# Minibinder replacements against a Vibrio DUF1868 domain-containing protein

The target is a DUF1868 domain-containing protein from Vibrio.

Target sequence: MNNIDIWQGKHRPKNVKPKAIGYKYNEDGTAYPFDANTIVCHIDKQGALFQKLLVIRNTLKALSFADKFGWMPSESYHMTLFGGVNDPVRRASDWSDDFSLDTPIAEITEHFINVLKSTSIPNEYQMKPFAMVTNNSGCITLKLKPATEESERDVREARDILRDVTKINRPDHNEYYFHVTFTYQTKWLTEEEAILLDTKMKQLFDELFADDESVAINKPQLCTCKTMEHFEPVLDLF

Starting binder: DELDDYFDQLQEELSEEEYEEAFDRFEDQYFRMYDRFLRSSSSSESSSDSDDAYDDAEQSFFASFFSQYL

Modelled complex:
């Protein structure tokens, strides 16, 4: 399956809406309640990467079908290092082993603050953009990879420590890939719209990242959120 | 294309409810394979051989998955 098929909702059961609807966004592009904690690296607003993200955002938001996506505010752009718990996904495979599935998010957040403030992780990572692609949710994303073997070891060690301390044991822990999300899809695209979006994404990536430069990503923080539109730092992990 | 033909046959063989379950399993398994490919690419230098290996893995996955039904 390619990006064009995903954005069209191809082969999905009849009358199914995009996955973000009733989860992270409303059909009208407004944010949906998403009570959560998460460990993220914010994108440095003074850095060259953020300026490139703004060019991507402004170019893609000018498309005639941009209202078929919910757009994250640029101040909320981040790279997730390790996902916490969230209210919409209360299941054992995505929950802390220390808490029942009905535990309020705020109680778990308070516990994570207490255990993480004495936890040491590798916290300096050189990351490199390598593609703009979608996912099974139709997001517009910039994919990041560690730029060096040291950064690869460091991000994976940090994730392992965070898994062990939080007791969140996701089955795909070792398969995780890093990214920055711009949008969540809220309406299916036509074939012509999906082709145009795919073409624009590839052109933007080639133009903006031709220099193949890496970036020192901001150090990780435990954050809370009520929606995708703001990630409030509550503890520095550096 | 071949994937369209597989899904068309699956819709003929399954009830609407069974098709929904089959599609959910397809999506979960397919994107786990895709995520493993992205993870492998993110940890090493890019290679044209990895594109051919992915295409072969994708075709093998389609044949294996749909053989459970067809």

All structures and binding outcomes here come from computation, not from experimental measurement.

## The F130 patch and its surroundings

L38E replaces a binder helix 2 leucine that rests against target F130 and Y177. The mutant is predicted to bind far worse than the starting design, which remains the reference. No reliable bound arrangement emerges, probably because a carboxylate is costly to bury against aromatic rings that suit a nonpolar partner.

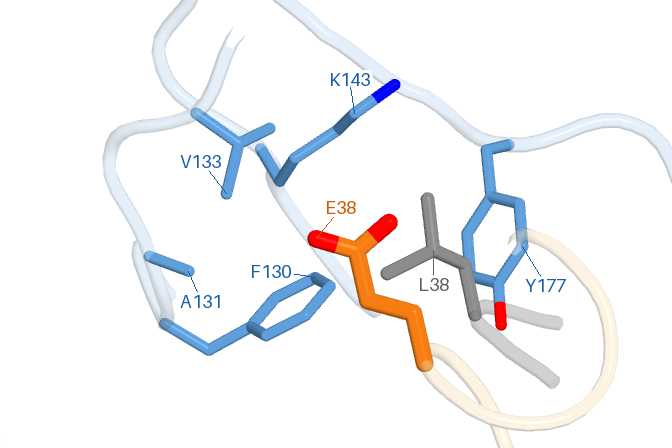
L38E near target F130, V133 and Y177, with the old side chain in gray, the new one in orange and target residues in blue. Dashes in these pictures mark polar contacts in a single prediction; the text counts only contacts that most of the models share.

S43E alters a helix 2 serine with no consistent target contact. This replacement is computed to be favorable, and the mutant becomes the reference. E43 only grazes target K145, but binder D35 gains a salt bridge to target K143, binder L38 reaches target V133, and binder R39 trades packing on target E175 for F130. The benefit may come from this resettling of the helix, helped by negative charge near the target lysines.

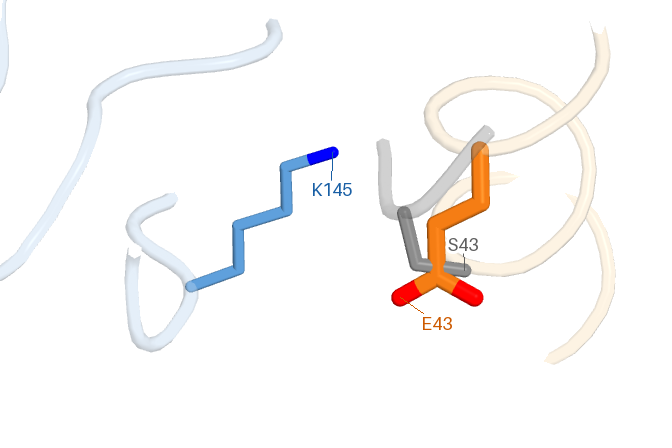
S43E beside target K145, with the old binder superimposed on the new pose.

Q59S shortens a binder helix 3 residue that makes no lasting contact with the target. Predicted binding is essentially unchanged, and Q59 stays. Serine makes no lasting contact either, which likely explains the indifference.

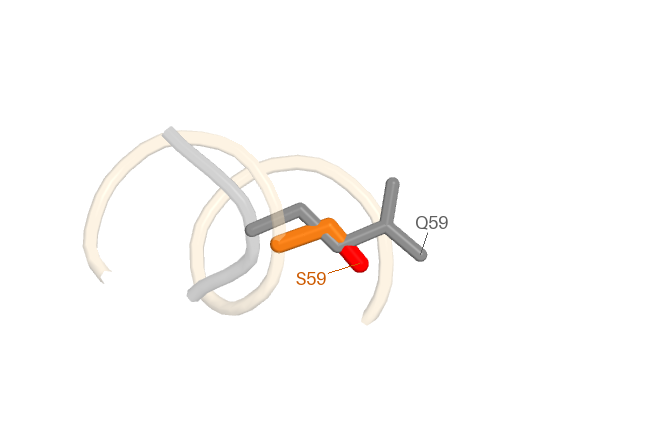
Q59S, with no target residue close enough to draw.

## The helix 2 face from target M1 to E175

Y30M removes a binder tyrosine that lies against target M1 and hydrogen-bonds to its backbone. The mutant is predicted to bind about as well as the reference and is not adopted. M30 keeps the packing without the hydrogen bond. Elsewhere, binder D24 gains salt bridges to target R12 and K19, while binder L3 and F23 lose contacts with target H11 and P13, respectively. The gains and losses may cancel.

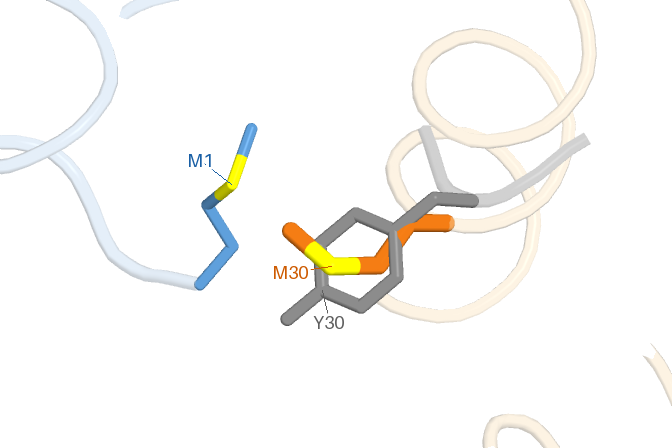
Y30M beside target M1.

F31L changes a binder phenylalanine that sits against target I6, N135 and N136. The result is a better predicted binder and the new reference. Leucine keeps all three partners. Binder D24 forms salt bridges with target R12 and K19, and binder R32 meets target D172, although some contacts around target K10, H11 and P13 disappear. The smaller side chain may let helix 2 sit more comfortably against the asparagine loop.

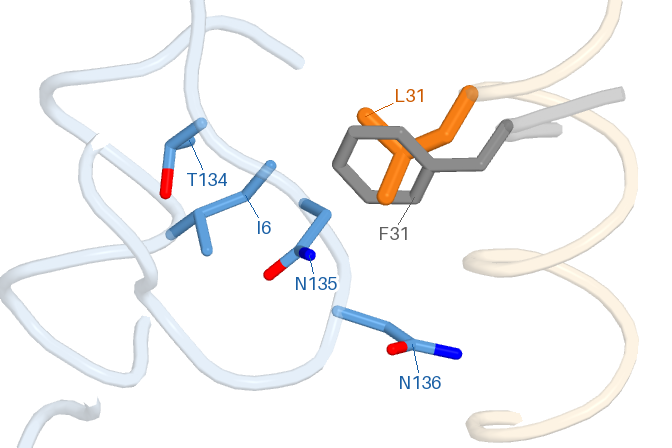
F31L among target I6, T134, N135 and N136.

R36K exchanges a binder arginine that forms a salt bridge with target E175 in the reference. The replacement is computed to be neutral, so R36 remains. Lysine loses the bridge and merely brushes target Y177, suggesting that this ion pair contributes little.

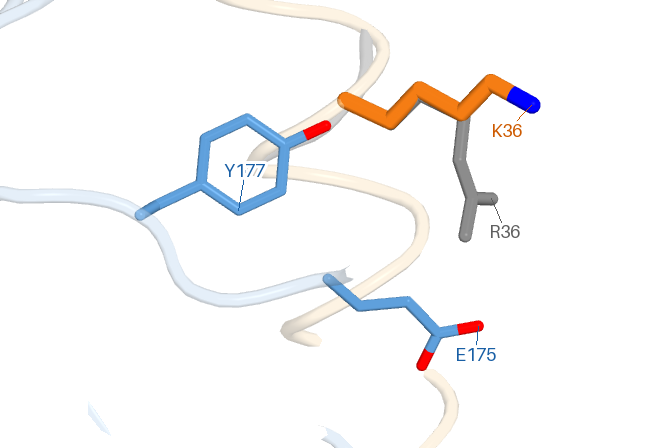
R36K near target E175 and Y177.

A63D puts a charge on binder helix 3, where alanine has no persistent target partner. Predicted binding holds level, and the replacement is dropped. D63 also stays clear of the target. Binder D4 regains a salt bridge to target K10 and binder Y19 packs against target H11, without evident benefit.

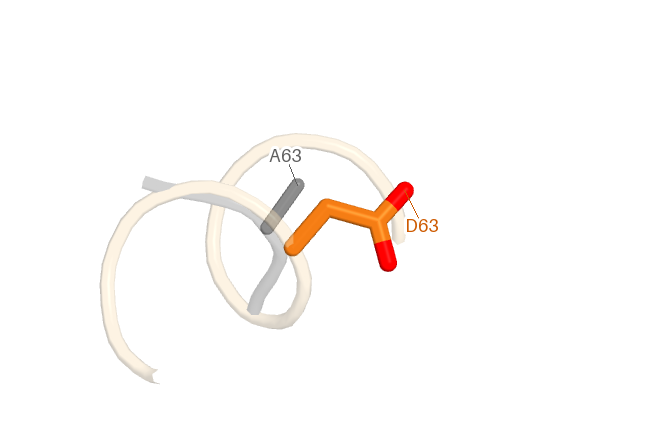
A63D, with no target residue within drawing range.

E27M replaces a binder glutamate that forms salt bridges with target R12 and K19 and touches N136. The mutant is predicted to bind better and takes over as the reference. Methionine keeps the N136 contact and reaches target M1 and I6. Both of the glutamate's bridges vanish, as do the bridge from binder D24 to target R12 and the contacts of binder L31 with target I6 and binder R32 with target D172. Burying nonpolar surface against M1 and I6 plausibly outweighs ion pairs that must compete with water.

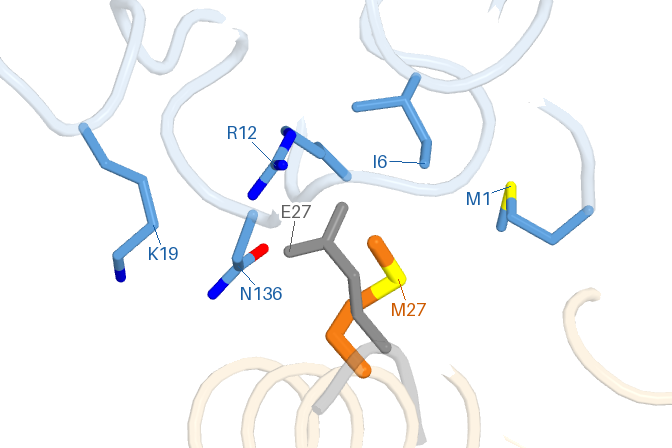
E27M among target M1, I6, R12, K19 and N136.

## The K145 edge and the M1 to P13 segment

R39I replaces a binder arginine that lies along target F130, K145 and Y177 and forms a salt bridge with E152, close to the like-charged R156. Predicted binding stays about the same, and the reference stands. Isoleucine retains only F130 and Y177. Binder L38 also leaves target V133, and binder S42 loses a backbone hydrogen bond with target K145. Relief from repulsion by R156 may offset the lost salt bridge.

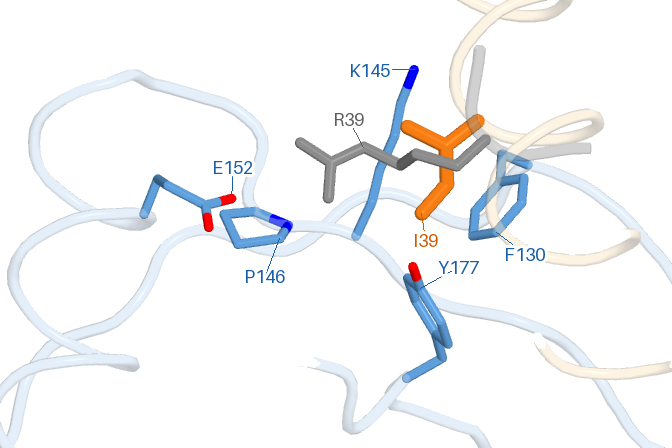
R39I near target F130, K145, E152 and Y177.

F7Y adds a hydroxyl to the binder helix 1 ring that leans on target H11. This mutant is a poorer predicted binder and is set aside. Y7 still meets H11, binder E16 and D24 gain contacts, and the bond between binder S42 and target K145 is lost. The contacts offer no clear explanation, though a polar group may be unwelcome here.

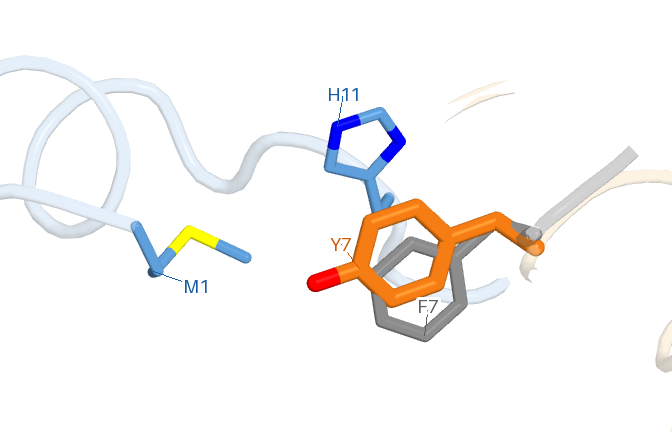
F7Y beside target M1 and H11.

E20D shortens a binder glutamate that touches target P13. The change is computed to be neutral and is not kept. Aspartate still reaches P13. The bond between binder S42 and target K145 again disappears, so its loss alone does not appear to be costly.

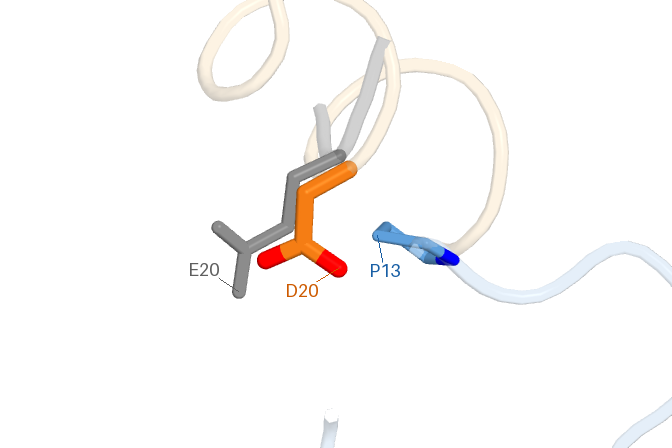
E20D beside target P13.

Y30M is now applied to the reference carrying L31 and M27, where the binder tyrosine still packs against target M1 and bonds to its backbone. Here the replacement is computed to be unfavorable, and Y30 is retained. M30 again keeps only the packing. Binder F62 reaches target M1 and N2 and binder L38 reaches target A131, while binder S42 loses its bond to target K145. The compensation seen earlier, new salt bridges from binder D24, does not recur, which may expose the cost of losing the tyrosine's hydrogen bond.

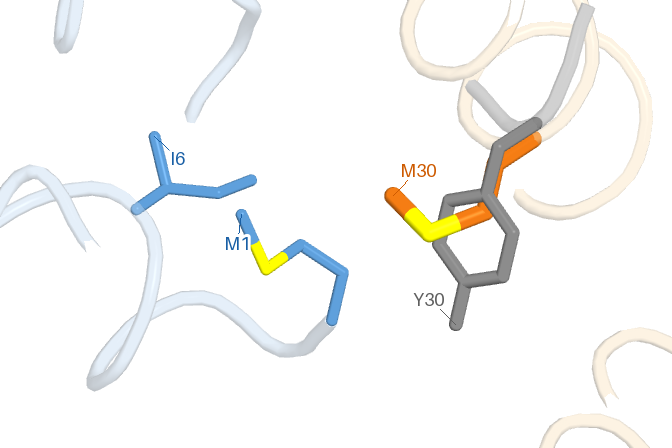
Y30M near target M1 and I6.

F7Q swaps the binder ring against target H11 for a flexible amide. The mutant is predicted to bind worse, leaving the reference in place. Q7 packs against H11 and adds a hydrogen bond to it. Binder R32 regains target D172, and binder S42 loses its bond to target K145. Since tyrosine and glutamine both fall short, the position seems to prefer a wholly nonpolar side chain.

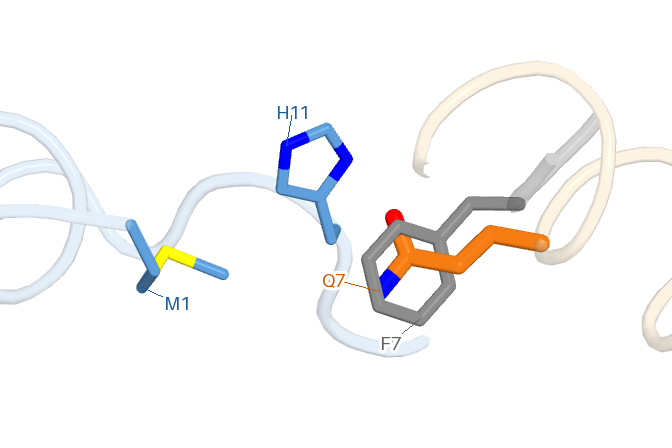
F7Q beside target M1 and H11.

R39Q removes the charge from the binder arginine that pairs with target E152 near R156 and packs against F130, K145 and Y177. No appreciable change in binding is predicted, and R39 stays. Glutamine preserves all the packing but neither charge interaction. As with isoleucine, contact with the two aromatic rings appears sufficient.

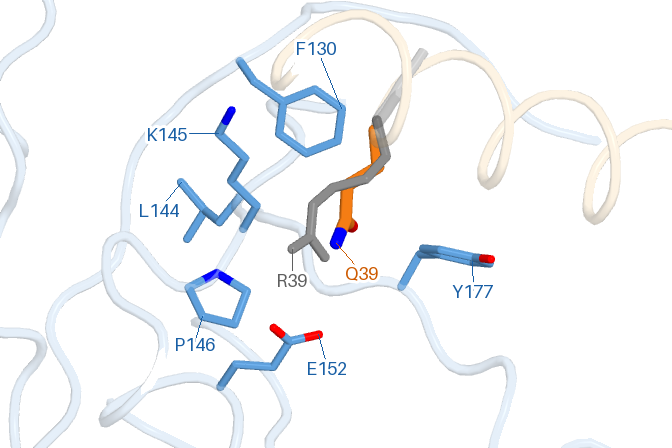
R39Q near target F130, K145, E152 and Y177.

E20I makes the binder residue against target P13 nonpolar. The mutant is predicted to bind on a par with the reference and is not carried forward. Isoleucine touches P13 just as glutamate and aspartate do, suggesting a peripheral contact that is insensitive to charge.

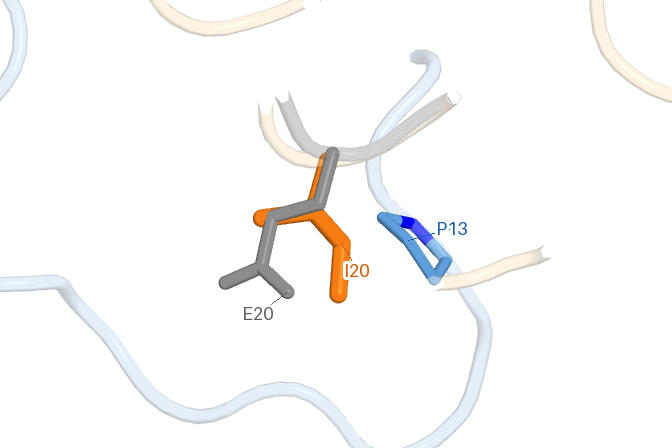
E20I beside target P13.

## The strand at V133

Y34R replaces a binder tyrosine that rests on target V133. The replacement is computed to be favorable, and this mutant becomes the reference. Arginine keeps the V133 packing and adds a hydrogen bond to the backbone of target T134, while binder L38 loses V133. The new bond probably outweighs repulsion from nearby target K143, which binder D35 may help to neutralize.

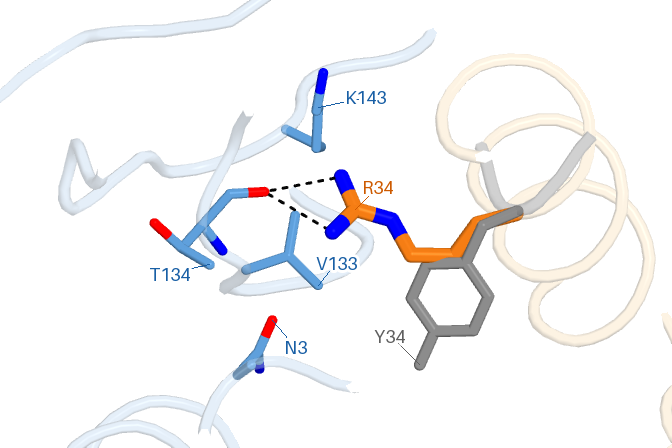
Y34R among target N3, V133, T134 and K143.

## What the target favors

The best design overall carries S43E+F31L+E27M+Y34R. It is predicted to bind far better than the starting design, with a confidently modelled interface.

Final binder: DELDDYFDQLQEELSEEEYEEAFDRFMDQYLRMRDRFLRSSSESESSSDSDDAYDDAEQSFFASFFSQYL

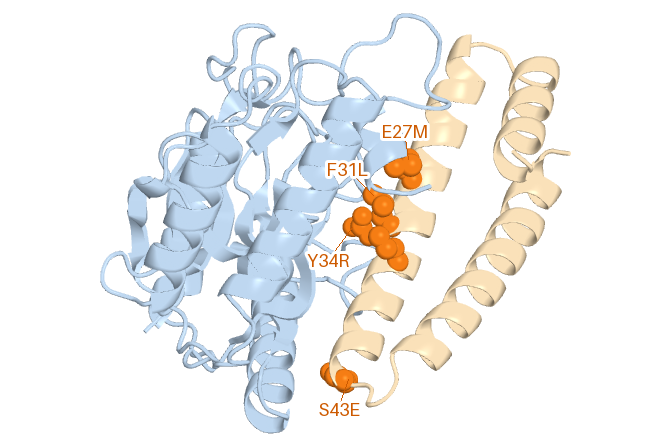
The final complex, with the target in pale blue, the binder in pale orange and side chains that differ from the start as orange spheres.

The predictions favor nonpolar side chains at the main packing sites: binder L38 against target F130, binder F7 against target H11, and binder M27 against target M1 and I6. Beside target N135 and N136, leucine is preferred to phenylalanine at binder position 31. Side chains that both pack and hydrogen-bond to the target backbone also do well, namely binder Y30 at target M1 and binder R34 at target V133 and T134. Glutamate is favored over serine at binder position 43 near target K145, perhaps indirectly.

Salt bridges are a poor guide to predicted binding here, since those from binder positions 27, 36 and 39 can each be removed without a net penalty. Binder positions 20, 36, 39, 59 and 63 tolerate the replacements tried. The predictions argue most strongly against an acidic residue at binder position 38, and also against polar groups at position 7 and against methionine at position 30 once L31 and M27 are present.